# Reading an antibody interface with a DUF5519 protein, mutation by mutation

The target is a DUF5519 family protein from Pseudomonadota: MASLKHQLLASLATIEGFEAQPSKVAGGTALFFRGKEFAHFHNDQEIDLRLTRKVIKSLGLSHPPRSQLHPTRSASSQWIEVRFNTEAEAMRVAELVKLAIAQL

The starting binder is an antibody Fv: VH: QVQLQQSGPRLVRPSQTLSLTCAISGDSITNDDHSWSWIRQSPSRGLEWLGRTDYGLEWDNYYAVSVKSRITVNPDTSRNQFTLQLNSVTPEDTALYYCAREDDDSPYSDPFYYWGQGTLVTVSS VL: QSALTQPASVSGSPGQSITISCTGTSSDVGRYIAVSWYQQHPDKAPKVLLYDNSNRASGVSSRFSGSKSGNTASLTISGLQAEDQADYHCSSYLNQDTVVFGGGTKLTVL

The predicted pose of the binder on its target:
């Protein structure tokens, strides 16, 4: 059974200009749009996205407590860590990725 | 080019309020990519971040624990500036005060790329 | 005291390399924080040298380099010059709300 991360990546692969590559910095998968990195996965259930402060606040998102990779991330950051554990949550992440691309 | 120009009194009596202004040119105080901070420096404590304000959907403020009960940072969009108010000052608040802009384009760090010229504020009777 | 510890002073001779350390006091701070480095000459505001531990700010000489191992970040200055005599500060977010600076390091070029 493909992981939620793999299902999500398969759905995003249809976006022209989108690429996923191994991340050299975080040890996960990095996401690019026309050569610009805008997101990366930390694992099969967690993604880090650049959405901007305005979008983060308008959607009511918050940085997860006890983040393993960003325990001290600024509350003012344009980056948001999002966890997904269900197919519905993964579909929501796909929409967040499209919003992130729209901010580029 | 971005410039941060500070103004305000250089001598404040104990128990009064310290007020400083930072005027911004070459950028907008509502720029979603940036945050606006006050930092002070003294020989005994070195550089000490005091607080910041930033705009996303609304204004948010964040303050250092050491001054949280006494500090206010106020944005003024019409004048493209922000102020520091520090209440109930003591001689321990004597320091060189800077305003600074944080740039947030990295998931990991938010460096202070632009600083005001600094204002030495003395708290004394 | 600061959550980031720096040596109070370091010294070196022209042409030598020196390293200034910045050590976090907890494993979470040291493991995942990204450290920025600032140079400050007398009577001047600090100037960004490095961010994200090792990335040079625009216009900064390649003589300045940075690394991080565990909870210690390091700034290395190679080919030391008289103009490098200054105070050096590290900074990072302590938590979501709080920025912290190290105590500063005075570099003397002898």
């Amino acid at each position: 059974m493909a992981s939620l991360k793999h299902q999500l990546l398969a759905s995003l692969a249809t976006i022209e200009g989108f690429e996923a590559q191994p991340s050299k910095v975080a040890g996960g998968t990095a996401l690019f749009f026309r050569g610009k990195e805008f997101a990366h996965f930390h694992n099969d259930q967690e993604i880090d996205l650049r959405l901007t402060r305005k979008v983060i606040k308008s959607l009511g998102l918050s940085h997860p407590p006890r983040s393993q990779l960003h325990p001290t991330r600024s509350a003012s950051s344009q980056w948001i860590e999002v966890r997904f554990n269900t197919e519905a949550e993964a579909m929501r992440v796909a929409e967040l990725v499209k919003l992130a691309i729209a901010q580029l | 080019q971005v410039q941060l120009q500070q103004s305000g009194p250089r001598l404040v009596r104990p128990s009064q309020t310290l007020s400083l202004t930072c005027a911004i040119s070459g950028d907008s105080i509502t720029n979603d990519d940036h945050s606006w901070s006050w930092i002070r420096q003294s020989p005994s404590r070195g550089l000490e971040w005091l607080g910041r304000t930033d705009y996303g959907l609304e204004w948010d403020n964040y303050y250092a624990v050491s001054v949280k009960s006494r500090i206010t940072v106020n944005p003024d969009t019409s004048r493209n500036q922000f102020t520091l108010q520090l209440n109930s000052v003591t001689p321990e608040d004597t320091a060189l005060y800077y305003c600074a802009r944080e740039d947030d384009d990295s998931p990991y760090s938010d460096p202070f790329y632009y600083w005001g010229q600094g204002t030495l504020v003395t708290v004394s009777s | 005291q600061s959550a980031l510890t720096q040596p109070a002073s370091v010294s070196g001779s022209p042409g030598q390399s020196i390293t200034i350390s910045c050590t976090g006091t907890s494993s979470d701070v040291g493991r995942y924080i990204a450290v920025s480095w600032y140079q400050q000459h007398p009577d001047k505001a600090p100037k960004v040298l490095l961010y994200d531990n090792s990335n040079r700010a625009s216009g900064v000489s390649s003589r300045f380099s940075g690394s991080k191992s565990g909870n210690t970040a390091s700034l290395t200055i190679s080919g030391l010059q008289a103009e490098d005599q200054a105070d050096y500060h590290c900074s990072s977010y302590l938590n979501q709300d709080t920025v912290v600076f190290g105590g500063g390091t005075k570099l003397t070029v002898l």

The site includes a helix bearing Arg53, Lys54 and Lys57, strand residues such as His40, Arg50 and Trp79, and a loop stretch from His63 to Gln78. Binder residues are always marked HC (heavy chain) or LC (light chain), numbered sequentially along each chain; unmarked residues are the target's.

All structures and binding effects here are computed, not measured. Each candidate is made from, and compared with, the incumbent, the best design so far.

## Histidine in place of HC Asp54, tryptophan in place of HC Tyr55

In CDR-H2, HC Asp54 forms a salt bridge with Arg53 and a hydrogen bond with Ser76, while the backbone of HC Tyr55 bonds to Arg53. How does replacing both affect binding?

The candidate probably underperforms the incumbent. No reliable pose emerges, so its contacts are unknown, and neither mutation can be blamed alone.

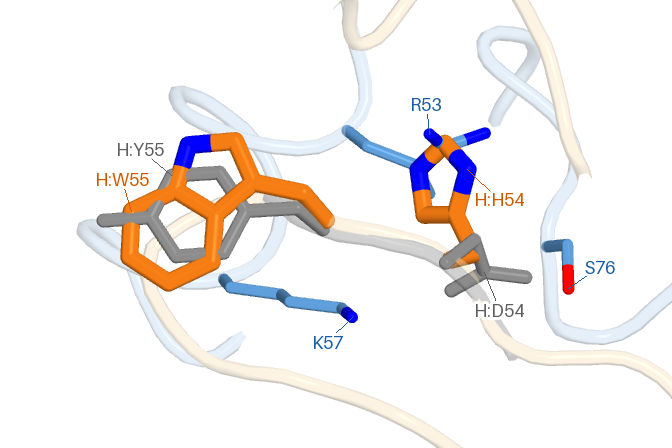
Histidine at HC 54 and tryptophan at HC 55 are overlaid on the earlier pose near Arg53, Lys57 and Ser76, with old side chains gray, new ones orange and target residues blue. Each close-up shows one of several predicted models, with close polar atoms joined by dashes; only those that persist from model to model count as bonds in the text.

## Tryptophan in place of LC Tyr93

LC Tyr93, in CDR-L3, rests against Thr72 and Ser74 and hydrogen-bonds to both. Does tryptophan leave binding unchanged?

Yes, predicted binding is about the same, and tyrosine stays. Tryptophan retains the backbone bond to Thr72 and the packing against Ser74, which may be enough.

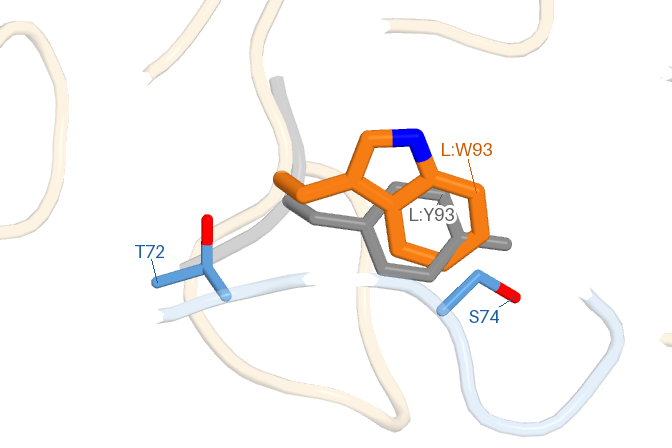
Tryptophan replaces LC Tyr93 beside Thr72 and Ser74.

## Glutamate in place of HC Asp54

HC Asp54 engages Arg53 and Ser76. Is a longer acid tolerated without loss of affinity?

No, predicted affinity falls sharply, and the complex cannot be placed with confidence. Since the charge is preserved, the extra length is the likely problem.

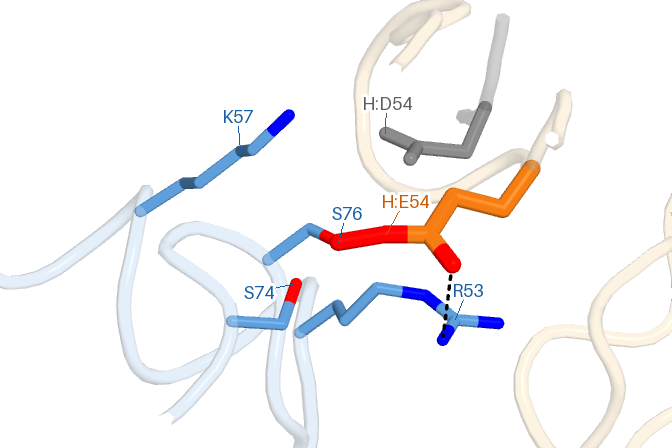
Glutamate replaces HC Asp54, shown with Arg53, Lys57, Ser74 and Ser76.

## Alanine in place of HC Gly56

HC Gly56, in CDR-H2, only grazes Arg53 and Lys54. How does alanine compare?

It probably outperforms glycine, and this candidate becomes the incumbent. Alanine nestles against Arg53, Lys54 and Lys57, and its backbone bonds to Lys57. The methyl group may fill a small gap, outweighing losses that include the salt bridge from HC Asp54 to Arg53.

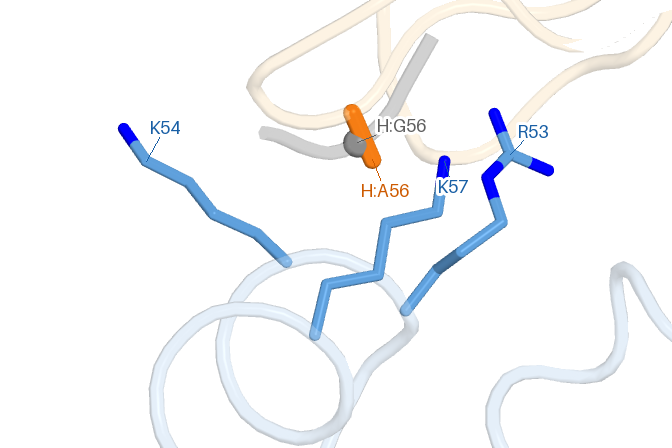
Alanine replaces HC Gly56 beside Arg53, Lys54 and Lys57.

## Aspartate in place of HC Asn31

HC Asn31, in CDR-H1, hardly reaches Arg53. Does aspartate leave binding unchanged?

Yes, the prediction is essentially level, so the incumbent stands. Aspartate is similarly peripheral, presumably too distant for its charge to help.

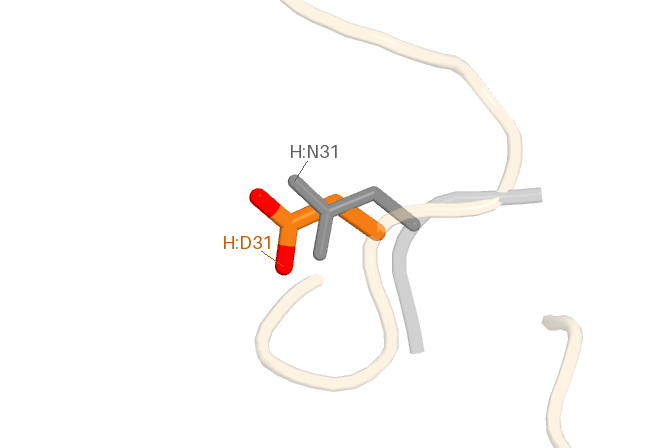
Aspartate replaces HC Asn31, with no target residue close enough to draw.

## Asparagine in place of HC Asp104

In the incumbent's CDR-H3, HC Asp104 lies against Gln78. Is its neutral counterpart tolerated?

Yes, and predicted affinity improves greatly, making this the new incumbent. Asparagine hydrogen-bonds to Arg53, contacts Ser76 and pairs backbone to backbone with Gln78. Next door, HC Asp105 gains a salt bridge with Arg50, although HC Ser35 loses its bond to Arg53. An amide both donates and accepts hydrogen bonds, which may suit this spot better than a second adjacent acid.

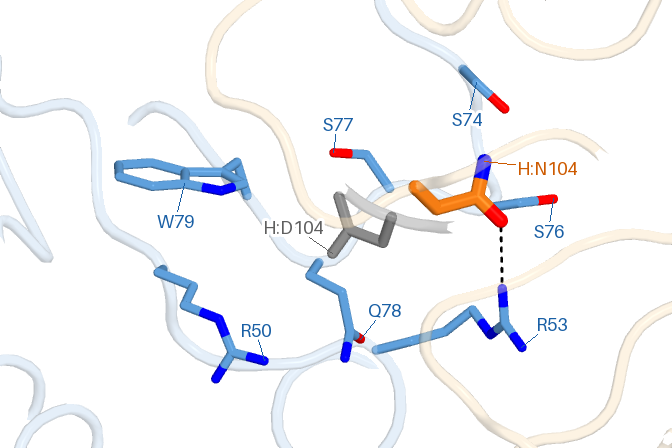
Asparagine replaces HC Asp104 near Arg50, Arg53, Ser76 and Gln78.

## Phenylalanine in place of HC Tyr55

HC Tyr55 bonds to Arg53 through its backbone. What does removing its hydroxyl do?

The candidate probably matches the incumbent and is not kept. Phenylalanine makes the same backbone bond, suggesting that the hydroxyl contributes little.

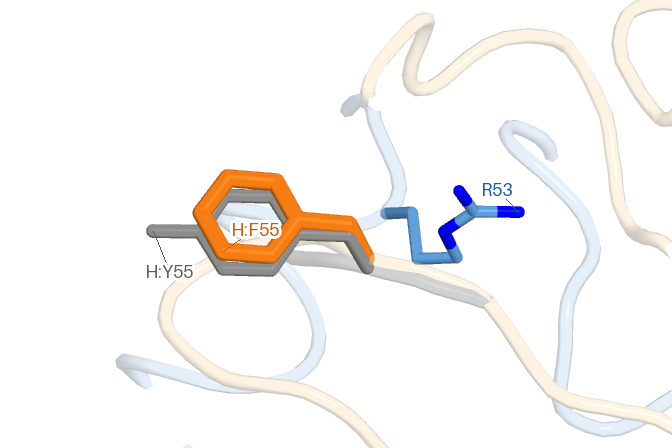
Phenylalanine replaces HC Tyr55 beside Arg53.

## Glycine in place of HC Ser106

HC Ser106, in CDR-H3, just brushes Ser77 and Trp79. Does glycine leave binding unchanged?

Yes, modelled binding holds about steady, and serine remains. Glycine has the same faint contacts, so the side chain seems dispensable.

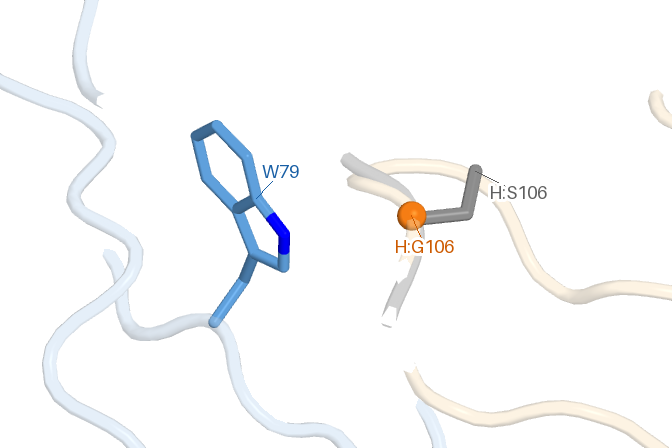
Glycine replaces HC Ser106 near Trp79.

## Phenylalanine in place of HC Pro107, tyrosine in place of LC Asp97

HC Pro107, in CDR-H3, sits against His40 and Trp79, with backbone bonds to His70 and Arg73. LC Asp97, in CDR-L3, scarcely meets Ala75. Are the two aromatic replacements tolerated?

Yes, and computed affinity even improves, so both are carried forward. Phenylalanine keeps proline's contacts, while tyrosine now leans on Ala75. The rings may bury more surface, but their contributions cannot be separated.

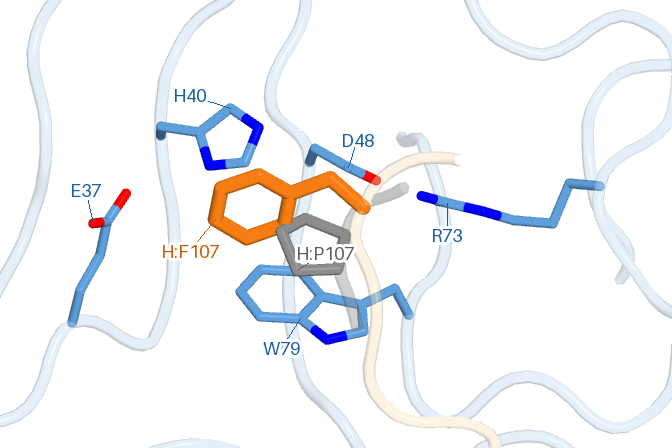
Phenylalanine replaces HC Pro107 near His40, Arg73 and Trp79.

## Alanine in place of HC His34

HC His34, in CDR-H1, makes a backbone hydrogen bond to Arg53. How does alanine fare?

It probably performs about as well, leaving the incumbent in place. The bond survives, and HC Asn31 and HC Asp32 pick up hydrogen bonds without evident benefit. This position appears to work through its main chain.

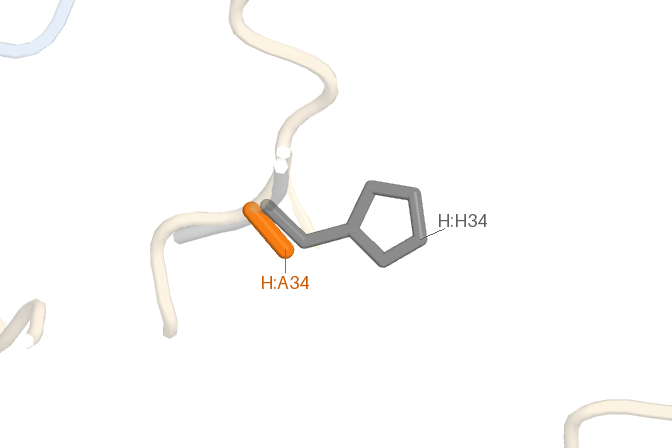
Alanine replaces HC His34, with no target residue near enough to show.

## Tyrosine in place of HC Ala56

HC Ala56 touches Arg53 and Lys54, with a backbone bond to Lys57. Does tyrosine leave binding unchanged?

No, predicted binding drops steeply. Tyrosine contacts all three residues but loses the backbone bond. New salt bridges form to Arg53, yet HC Asp33 loses its bonds to Arg50 and Gln78. The bulky ring probably forces the interface to shift.

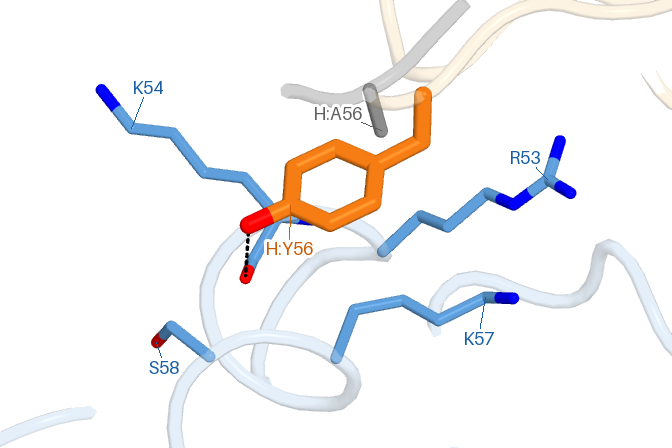
Tyrosine replaces HC Ala56 beside Arg53, Lys54, Lys57 and Ser58.

## Aspartate in place of HC Leu57

HC Leu57, in CDR-H2, lies across Lys54, Lys57 and Ser58. Is an acid tolerated here?

No, affinity is predicted to fall. Aspartate forms a salt bridge with Lys54 but no longer packs against the other two, and neighboring backbone bonds to Lys57 disappear. Lysine has a long hydrocarbon stem, and covering it may be worth more than pairing with its charge.

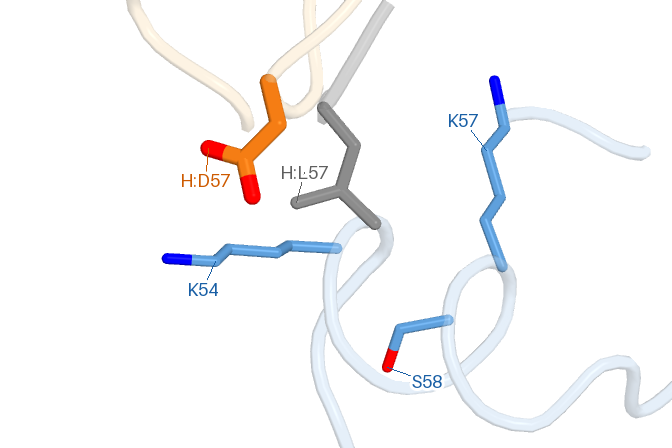
Aspartate replaces HC Leu57 beside Lys54, Lys57 and Ser58.

## Asparagine in place of HC Ser35, glycine in place of LC Tyr32

HC Ser35, in CDR-H1, lightly touches Arg53 and Ser76, while LC Tyr32, in CDR-L1, rests on Leu69 and Pro71. How does this pair of mutations compare?

It probably underperforms the incumbent. Asparagine only skims Ser76, and glycine only Pro71. HC His34 and HC Asn104 lose bonds to Arg53, though the latter gains others. Lost packing or rearranged hydrogen bonds could be responsible.

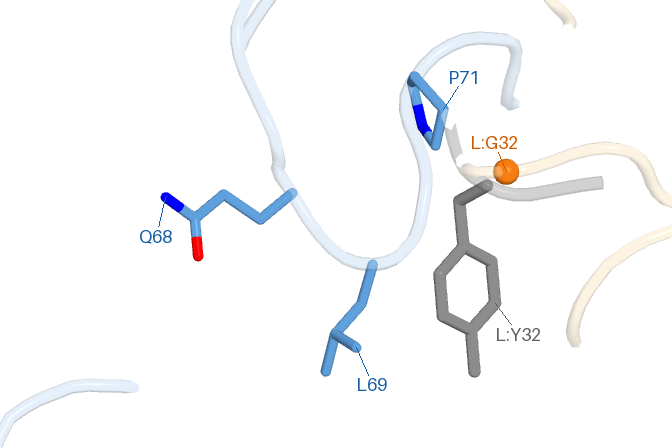
Glycine replaces LC Tyr32 near Gln68, Leu69 and Pro71.

## Serine in place of LC Tyr32

LC Tyr32 again starts against Leu69 and Pro71. Does serine leave binding unchanged?

Yes, expected binding is similar, and tyrosine is retained. Serine keeps both contacts and bonds to the backbone of Leu69, so a ring seems unnecessary here.

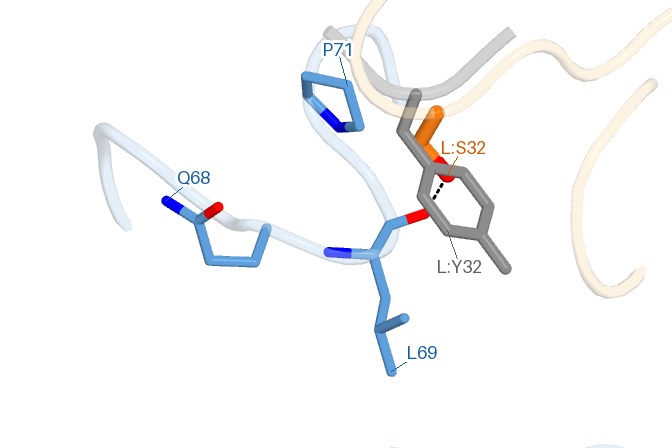
Serine replaces LC Tyr32 near Gln68, Leu69 and Pro71.

## Tryptophan in place of LC Gln96

LC Gln96, in CDR-L3, pairs backbone to backbone with Ala75. Is tryptophan tolerated without loss of affinity?

No, modelled affinity declines. Tryptophan keeps that bond and adds packing against His63 and Arg73, so the contacts do not explain the loss.

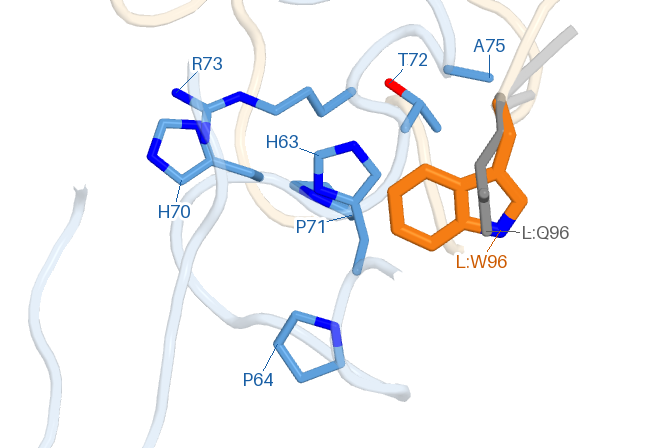
Tryptophan replaces LC Gln96 near His63, Arg73 and Ala75.

## Glutamate in place of HC Asp54, in the current incumbent

HC Asp54 now rests against Arg53 and bonds to Ser76. How does glutamate fare in this setting?

It probably underperforms aspartate. Glutamate keeps those contacts and adds salt bridges to Arg53 and Lys57, but HC Arg52 loses its bond to Ser76, HC Glu58 its bond to Lys57, and HC Tyr62 its packing against Ala75. The longer side chain may displace its neighbors.

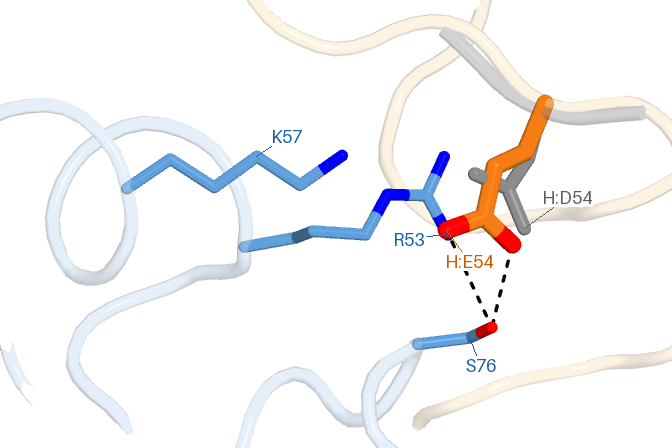
Glutamate replaces HC Asp54 beside Arg53, Lys57 and Ser76.

## Aspartate in place of HC Ser106

HC Ser106 now has only glancing contact with Arg73 and Trp79. Does aspartate leave binding unchanged?

No, predicted binding goes down. Aspartate hardly meets Trp79, and LC Tyr32 loses its packing against Leu69. Since glycine is tolerated, added charge or bulk may be the cause, though the contacts say little.

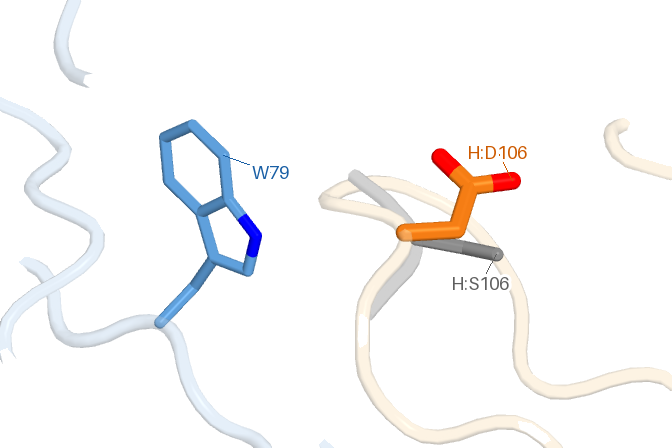
Aspartate replaces HC Ser106 near Trp79.

## The resulting design and what the target wants

The best design carries alanine in place of HC Gly56, asparagine in place of HC Asp104, phenylalanine in place of HC Pro107 and tyrosine in place of LC Asp97. It is predicted to bind far better than the start, with a confidently modelled interface.

Its sequence is: VH: QVQLQQSGPRLVRPSQTLSLTCAISGDSITNDDHSWSWIRQSPSRGLEWLGRTDYALEWDNYYAVSVKSRITVNPDTSRNQFTLQLNSVTPEDTALYYCAREDNDSFYSDPFYYWGQGTLVTVSS VL: QSALTQPASVSGSPGQSITISCTGTSSDVGRYIAVSWYQQHPDKAPKVLLYDNSNRASGVSSRFSGSKSGNTASLTISGLQAEDQADYHCSSYLNQYTVVFGGGTKLTVL

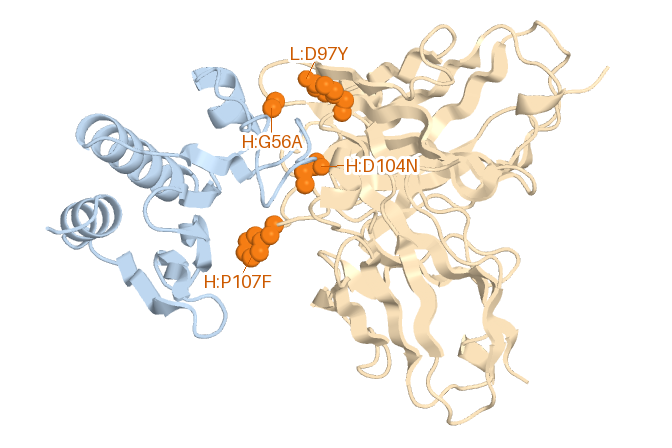
The whole final complex shows the target in pale blue and the binder in pale orange, with side chains that differ from the start as orange spheres.

Along the basic helix, the predictions favor close fit over extra salt bridges: a short aspartate at HC 54, a small alanine at HC 56 and a hydrophobic leucine at HC 57. Arg53 is the hub, held by several backbone bonds and by the favored neutral amide at HC 104. In the modelled complex, aspartates at HC 33 and HC 105 pair with Arg50, and another at HC 60 pairs with Lys57.

Aromatic rings at HC 107 and LC 97 are favored as a pair, the first against His40 and Trp79 and the second against Ala75. Along the target's loop, LC 93 accepts tyrosine or tryptophan, and LC 32 accepts tyrosine or serine.

The predictions argue against a longer acid at HC 54, a large ring at HC 56 or LC 96, and aspartate at HC 57, HC 104 or HC 106. Even on this positively charged site, they do not reward simply adding negative charge.